Tuning an antibody Fv against a BrnT family toxin

The target is a bacterial BrnT family toxin: MRVAIIWDPAKNDANVRKHGVSFEEAQALFASGEDYLELFDDAHSDTEDRFIAIGPIARGLVLVVWTEWEDEVVRIISARWATPFERTLYINHPEGKP

The starting binder is an antibody Fv: VH: EVQLVQSGAEVKKPGASVKVSCKASGYSITDYLNHWVRQAPGQGLEWIGYIWPRYGITTYRRKFQGRVTMTADTSTSTVYMELSSLRSEDTAVYYCARTYYKRGTIIMDYWGQGTLVTVSS VL: DVQVTQSPSSLSASVGDRVTITCRSSQSSGFFPPFHRFSWYLHKPGKAPQLLIYEASTRASGVPDRFSGSGSGTDFTLTISSLQPEDFATYYCQQQRFSRLTFGQGTKVEIK

Here is the predicted structure of the unmutated complex.
Amino acid sequence: MRVAIIWDPAKNDANVRKHGVSFEEAQALFASGEDYLELFDDAHSDTEDRFIAIGPIARGLVLVVWTEWEDEVVRIISARWATPFERTLYINHPEGKP
Amino acid sequence: EVQLVQSGAEVKKPGASVKVSCKASGYSITDYLNHWVRQAPGQGLEWIGYIWPRYGITTYRRKFQGRVTMTADTSTSTVYMELSSLRSEDTAVYYCARTYYKRGTIIMDYWGQGTLVTVSS
Amino acid sequence: DVQVTQSPSSLSASVGDRVTITCRSSQSSGFFPPFHRFSWYLHKPGKAPQLLIYEASTRASGVPDRFSGSGSGTDFTLTISSLQPEDFATYYCQQQRFSRLTFGQGTKVEIK
């Protein structure tokens, strides 16, 4: 199934300057079918629910902040490389047990 | 044998706080998540939130944000949920559950026996 | 907020009957596979909830094969093919949307 992903072009330009990751590249996280760690962004969800996805793209492990836009459309708000701590969260999340 | 044993029933007055414990055995709590679910009398199950004991990372359902705090003590293999500013509608049985992921799906596979919290004036 | 509605709220059935319970959510489980992050739980008075089905159709360990789940998107079904005396309980569906969980209001199954 294909997911519609949108963003503000000006925010994408700023994100590339600040983080070295474009939203074009970051969206691969959602299209890949690879497992990613989903978190709710409590700190920034005052007026709309914001979510965090941590997972792999071709160049490394990315953290993507996103929200739902209208009928099941993903809007990317920011993207950056995962910190060493965030990498340990991804690596250590409980998977495949009992 | 995996077991989750919860603290005993509590009776509280409105405005008080309650702290429910959930002691795990048969596994390491740092290897799993712990979710909390409650059931008010005559009502269905209601998800409260979770803690990731390894890191102390928590997520709470919005209606409980600001009133609930979840903590873990790995040295005693115990997870806690504290609910403050209690109201009569907080009267419920509170359950803890061990949780893991399977391809992003949250699986609650072992549950505690439940703790009745009664809030009455 | 996601709303999850079960139908029926209660039912009475005899041992051996086929029982069907449905759930409908106001939103799908998410934008990305798997879209069927739906689980079913059995709850008896005085006991902890018990996981029956996860990922819409996968039986949890030790769950008899008379329990089956199906569905996708926003519409999900639990079927008990031949009701047994021990199946008297309240059944809950549970949707996961990202990291958040929502339970249906429950279906009480009473044995005639």
């Amino acid at each position: 199934m294909r997911v519609a992903i949108i963003w503000d072009p000006a925010k994408n330009d700023a994100n590339v300057r600040k983080h070295g990751v474009s939203f074009e590249e970051a969206q691969a996280l959602f299209a890949s079918g690879e497992d990613y760690l989903e978190l709710f962004d409590d700190a920034h969800s005052d007026t709309e629910d914001r979510f965090i996805a941590i997972g792999p793209i071709a160049r490394g492990l990315v953290l993507v902040v996103w929200t739902e836009w209208e009928d099941e459309v993903v809007r990317i708000i920011s993207a950056r490389w995962a910190t060493p701590f965030e990498r340990t969260l991804y690596i250590n999340h409980p998977e495949g047990k009992p | 044998e995996v077991q989750l044993v919860q603290s005993g029933a509590e009776v509280k007055k409105p405005g008080a706080s309650v702290k429910v414990s959930c002691k795990a055995s048969g596994y390491s709590i740092t290897d799993y998540l712990n979710h909390w679910v409650r059931q008010a009398p005559g009502q269905g199950l209601e998800w409260i939130g979770y803690i990731w004991p390894r890191y102390g990372i928590t997520t709470y359902r919005r209606k409980f944000q600001g009133r609930v705090t979840m903590t873990a003590d790995t040295s005693t293999s115990t997870v806690y949920m504290e609910l403050s500013s209690l109201r009569s509608e907080d009267t419920a049985v509170y359950y803890c559950a061990r949780t893991y992921y399977k391809r992003g799906t949250i699986i609650m596979d072992y549950w505690g026996q439940g703790t009745l919290v009664t809030v009455s004036s | 907020d996601v709303q999850v509605t079960q139908s029926p709220s209660s039912l009475s059935a005899s041992v051996g009957d086929r029982v069907t319970i449905t759930c409908r959510s106001s939103q799908s489980s998410g934008f990305f596979p798997p879209f069927h992050r739906f689980s079913w739980y059995l709850h008896k008075p005085g006991k902890a909830p018990q996981l029956l089905i996860y990922e819409a159709s996968t039986r949890a360990s030790g769950v008899p094969d008379r329990f089956s789940g199906s569905g996708s998107g926003t519409d999900f079904t639990l079927t008990i093919s031949s009701l047994q005396p021990e199946d008297f309980a309240t059944y809950y569906c549970q949707q996961q949307r990202f990291s958040r969980l929502t339970f249906g209001q429950g279906t009480k199954v009473e044995i005639k």

The site has two main parts. VL covers a sheet surface where the target's hydrophobic F51, W66 and V74 lie among acidic residues such as E38, D49 and E68. VH meets the helix carrying F85, L89 and N92, and the tail that follows from H93.

Binder residues are marked VH or VL and numbered sequentially along each chain, without an antibody numbering scheme. All structures are predictions, and every effect on binding is computed from the modelled interface rather than measured.

What happens when VL F32L and VL R100S are made together? VL F32, in CDR-L1, touches the target's V3, F30, Y36 and V74, while VL R100, in CDR-L3, lies against target F40 and forms a salt bridge with D49. The pair is computed to be about neutral, so the start remains the incumbent, the best design so far. The leucine trades target Y36 for W66, and the serine makes no lasting contact. Either both substitutions are tolerated or their effects cancel.

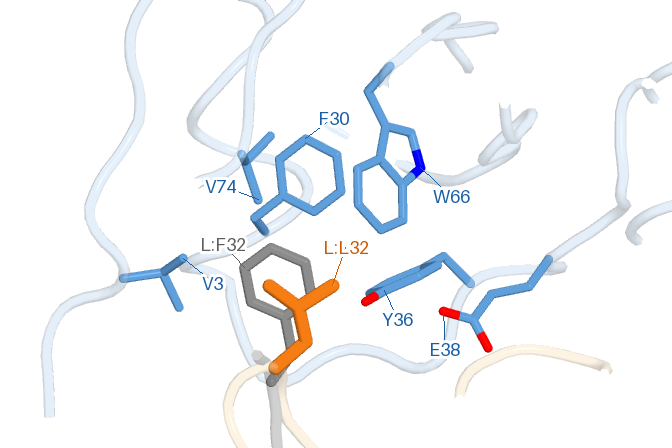
VL F32L, with the old side chain in gray, the new one in orange and target residues including V3, F30, Y36 and W66 in blue. Throughout, dashed lines are the polar contacts of just the one model drawn; the text counts only contacts that most of the models share.

How does VH Y101R fare? This CDR-H3 tyrosine rests on target H93 and P94, and its backbone hydrogen-bonds to those of P94 and G96. The computed result is essentially unchanged, and the incumbent stays. Arginine keeps the H93 contact and the backbone bonds, which need no particular side chain and may explain the tolerance.

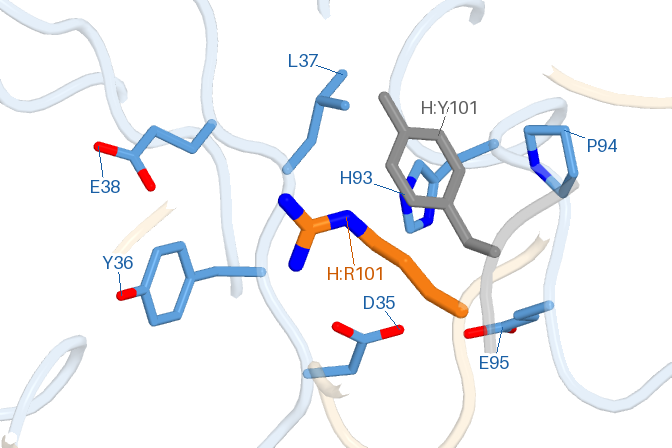
VH Y101R near target L37, H93, P94 and E95.

What about VL F98I with VL S99T? In CDR-L3, the phenylalanine contacts target E38, F51 and W66, while the serine only grazes E38 and L39. This mutant is computed to be favorable and becomes the incumbent. Isoleucine keeps the same partners, and threonine now sits against E38 and L39, plausibly through its extra methyl group. This comparison alone cannot divide the credit.

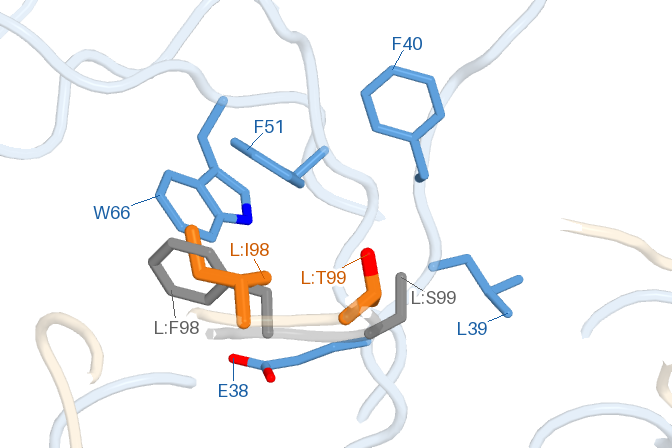
VL F98I and S99T beside target E38, L39, F51 and W66.

What does VL I98F do with the threonine in place? The isoleucine it replaces touches target E38, F51 and W66. Restoring the ring is computed to be favorable, and it is carried forward. Phenylalanine now lies across target F51, W66, E68 and V74, suggesting that a broad aromatic face suits this surface. The new incumbent differs from the start only by VL S99T, which isolates that substitution as a predicted gain.

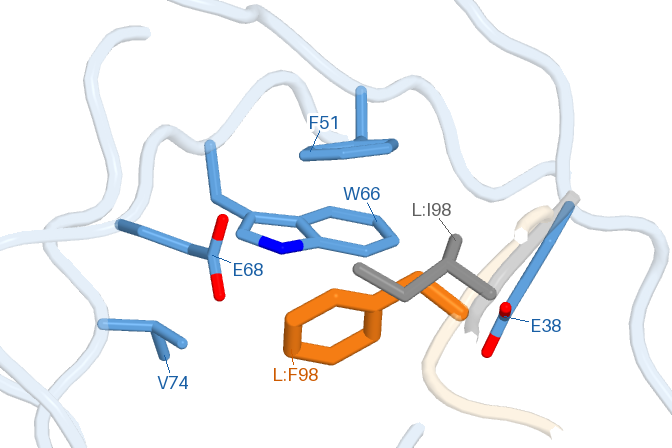
VL I98F among target F51, W66, E68 and V74.

How does the interface respond to VH Y32T? This CDR-H1 tyrosine leans on K97 in the target's tail. The substitution is computed to be unfavorable and is dropped. Threonine only brushes target P94, and the backbone hydrogen bond from VH R103 to target E95 disappears. The shorter side chain may support the tail less well.

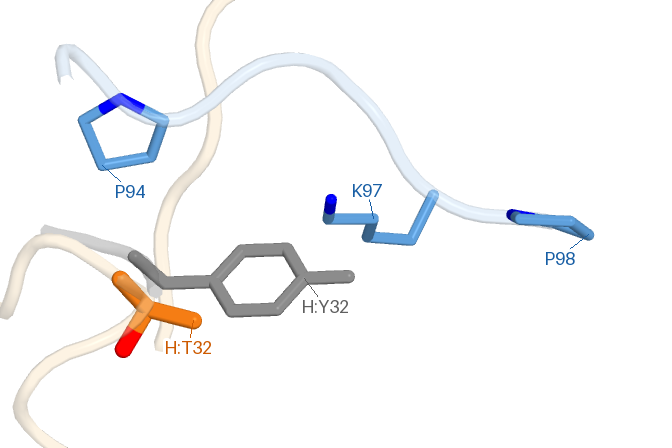
VH Y32T with target P94, K97 and P98.

What follows from exchanging one aromatic for another in VH W52Y? The CDR-H2 tryptophan spans target L37, L89, N92, H93 and P94. The exchange is computed to be strongly unfavorable, and the incumbent stands. The mutant cannot be placed reliably on the target, so there are no new contacts to interpret. Tryptophan's larger ring system is probably needed where strand, helix and tail meet.

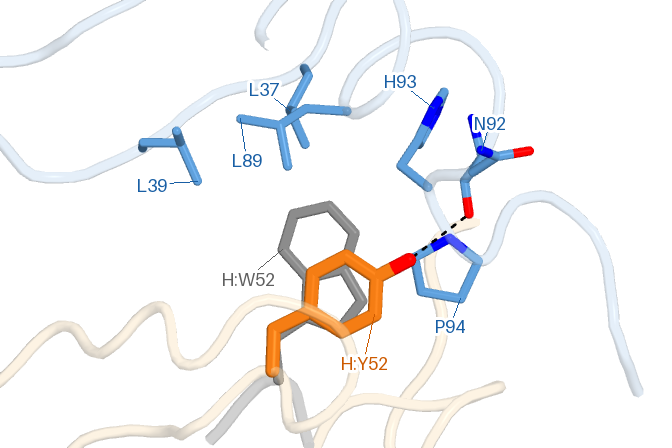
VH W52Y with target L37, L89, N92, H93 and P94.

What does VL S28D bring to CDR-L1? The serine touches target M1 and hydrogen-bonds to E72 through both backbone and side chain. Aspartate is computed to be unfavorable, so serine stays. The new residue merely skims target R2 and V3, and VL R97 loses its salt bridge to E72. Repulsion between the aspartate and that glutamate is a likely cause.

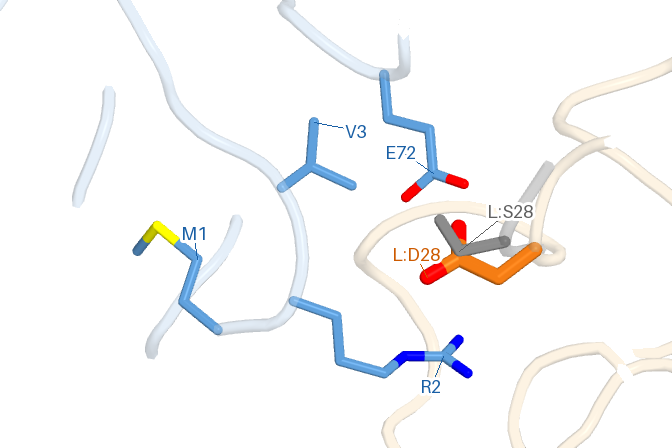
VL S28D near target M1, R2, V3 and E72.

What if a charge is reversed with VL R97E? This CDR-L3 arginine forms salt bridges with target E68 and E72. The reversal is computed to be strongly unfavorable and is not kept. No dependable binding arrangement emerges, presumably because an acid now faces the acids that the arginine paired with.

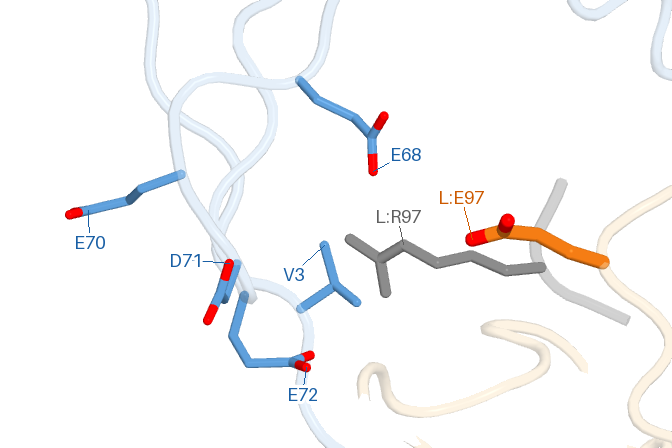
VL R97E laid onto the incumbent's pose, near target E68, E70, D71 and E72.

And if VL R97E is combined with VH Y50A? The arginine pairs with target E68 and E72, whereas the CDR-H2 tyrosine makes only glancing contact with E38 and L39. Against the incumbent, the combination is computed to be strongly unfavorable, and both substitutions are dropped. The placement is again uncertain. Since the charge reversal does this by itself, the mutant says little about VH Y50A.

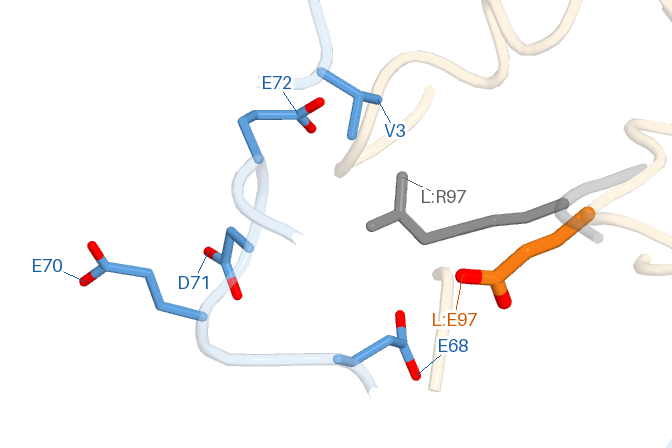
VL R97E from the double mutant, laid onto the incumbent's pose near target E68 and E72.

What comes of adding a side chain with VH G104V? This CDR-H3 glycine makes a backbone hydrogen bond to target D35. Valine is computed to be favorable and joins VL S99T in the incumbent. It settles against target Y36, and covering that ring is a plausible source of the gain. Other contacts adjust too: VH Y100 gains target E95 and VL F32 gains G33, while VH Y32 and Y100 leave K97 and VH R103 loses its bond to E95.

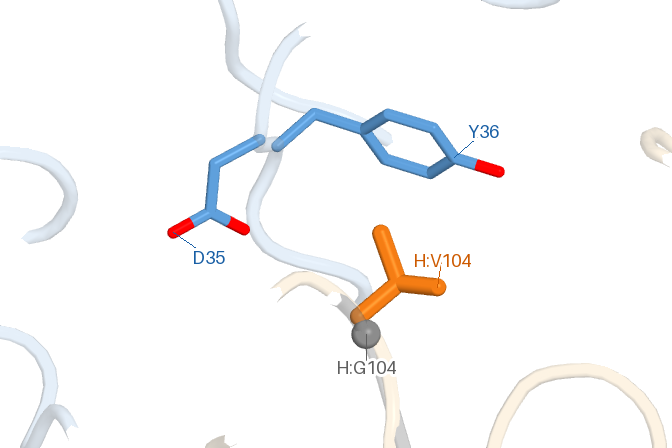
VH G104V beside target D35 and Y36.

How does VL F31M compare? The CDR-L1 phenylalanine sits in a hydrophobic patch formed by target V3, I5, F30, W66 and V74. The mutant is computed to be unfavorable and is set aside. Methionine retains only V74, and neighboring VL G30 loses its backbone hydrogen bond to target V3. A flexible chain, though hydrophobic, seems to fill the patch and steady the loop less well than a ring.

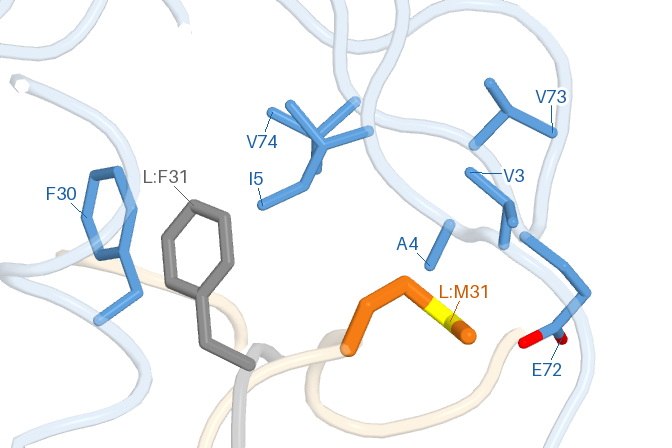
VL F31M with target V3, I5, F30 and V74.

What happens to CDR-H3 with VH Y101H and VH R103L? In the incumbent, the tyrosine contacts target L37, H93 and P94 and shares a backbone hydrogen bond with P94, while the arginine bonds to the backbone of G33. Together they are computed to be strongly unfavorable substitutions, and neither is kept. The binder shifts, with histidine moving to target G96 and K97 and leucine taking over L37 and H93. VH L33 and W52 both lose target P94, which may account for the cost, but neither substitution can be singled out.

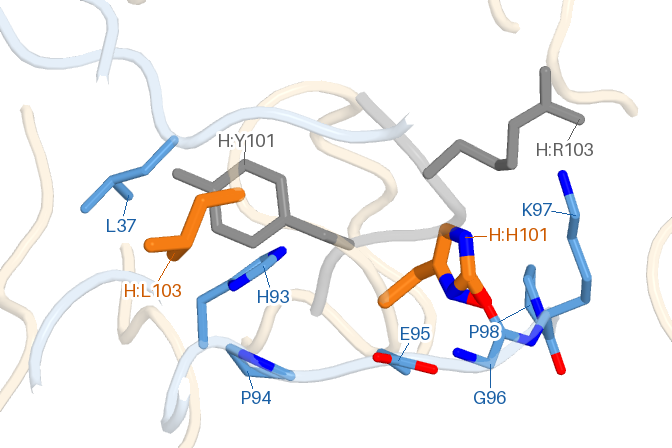
VH Y101H and R103L with target L37 and the tail from H93 to P98.

What is the effect of VH Y55S? This CDR-H2 tyrosine lies on F85 and L89 of the target helix and hydrogen-bonds to N92. Serine is computed to be strongly unfavorable, leaving the incumbent in place. It scarcely reaches L89, and some distant CDR-L1 contacts also fall away. Losing the ring, the hydrogen bond or both could be responsible.

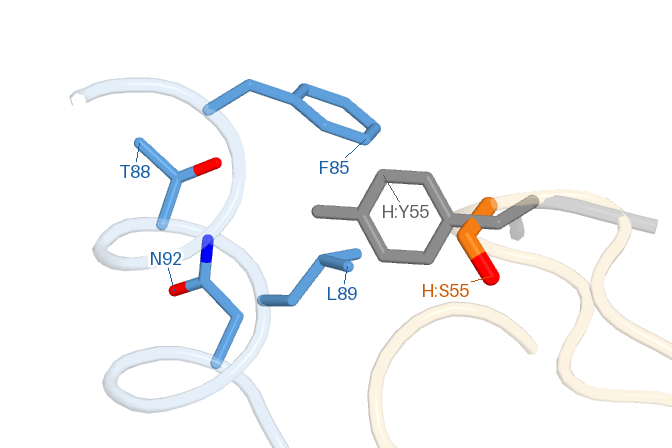
VH Y55S facing target F85, T88, L89 and N92.

What about VH Y55F, then? It removes just the hydroxyl from the tyrosine that touches target F85 and L89 and bonds to N92. This substitution is computed to be about neutral, and the incumbent keeps its tyrosine. Phenylalanine contacts F85, T88, L89 and N92 without the hydrogen bond. Read alongside the serine mutant, this points to the ring as the important part.

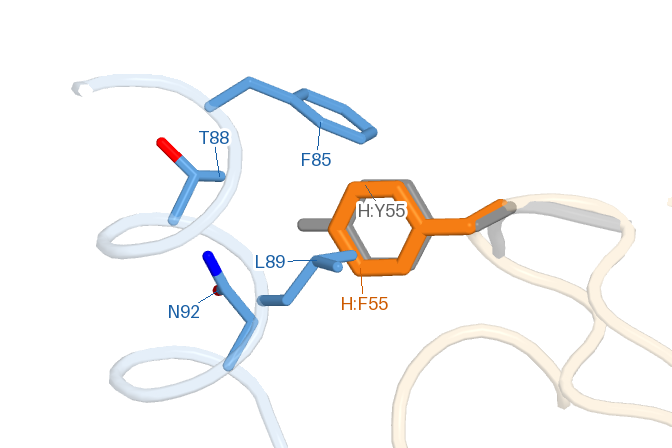
VH Y55F facing target F85, T88, L89 and N92.

How do VL F31D and VL F98I behave together? VL F31 occupies the patch of target V3, I5, F30, W66 and V74, and VL F98 covers F51, W66, E68 and V74. The pair is computed to be unfavorable and is not adopted. Aspartate finds no stable partner, CDR-L1 loses backbone bonds to target V3 and E72, and isoleucine touches E38, F51 and W66. Both may contribute, since a charge suits a hydrophobic patch poorly and isoleucine has already ranked below phenylalanine at VL 98.

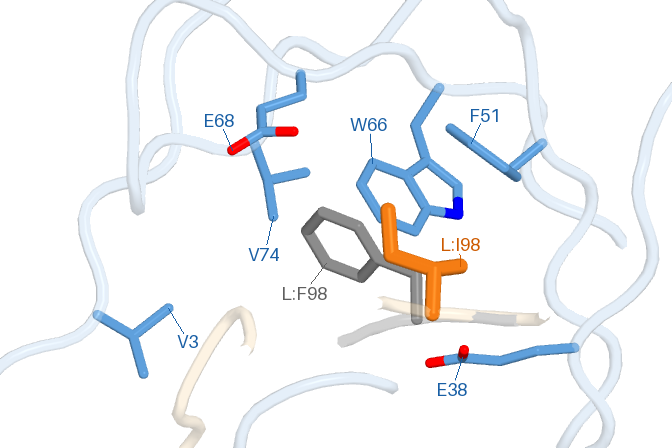
VL F98I from the double mutant, with target E38, F51, W66, E68 and V74.

The best design overall carries VL S99T and VH G104V. It is computed to be far more favorable than the start, with a confidently predicted interface: VH: EVQLVQSGAEVKKPGASVKVSCKASGYSITDYLNHWVRQAPGQGLEWIGYIWPRYGITTYRRKFQGRVTMTADTSTSTVYMELSSLRSEDTAVYYCARTYYKRVTIIMDYWGQGTLVTVSS VL: DVQVTQSPSSLSASVGDRVTITCRSSQSSGFFPPFHRFSWYLHKPGKAPQLLIYEASTRASGVPDRFSGSGSGTDFTLTISSLQPEDFATYYCQQQRFTRLTFGQGTKVEIK

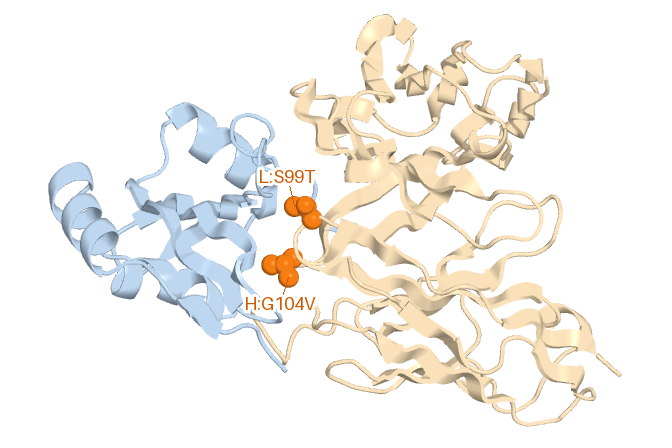
The whole complex, with the target in pale blue, the binder in pale orange and the side chains that differ from the start as orange spheres.

Against this target, the predictions favor aromatic side chains on the hydrophobic patches: tryptophan at VH 52 where helix and tail meet, tyrosine or phenylalanine at VH 55 on the helix, and phenylalanine at VL 31 and VL 98 around target W66 and V74. They also favor modest added bulk, with threonine at VL 99 against target E38 and L39 and valine at VH 104 against Y36. The target's acidic E68 and E72 are best served, among the variants tried, by arginine at VL 97 and a hydrogen-bonding serine at VL 28.

The predictions argue against placing acids near those glutamates, shrinking or removing the anchoring rings, shortening VH Y32 to threonine, or combining VH Y101H with R103L. VH Y101R and the pairing of VL F32L with R100S appear tolerated in the starting design, but bring no computed gain.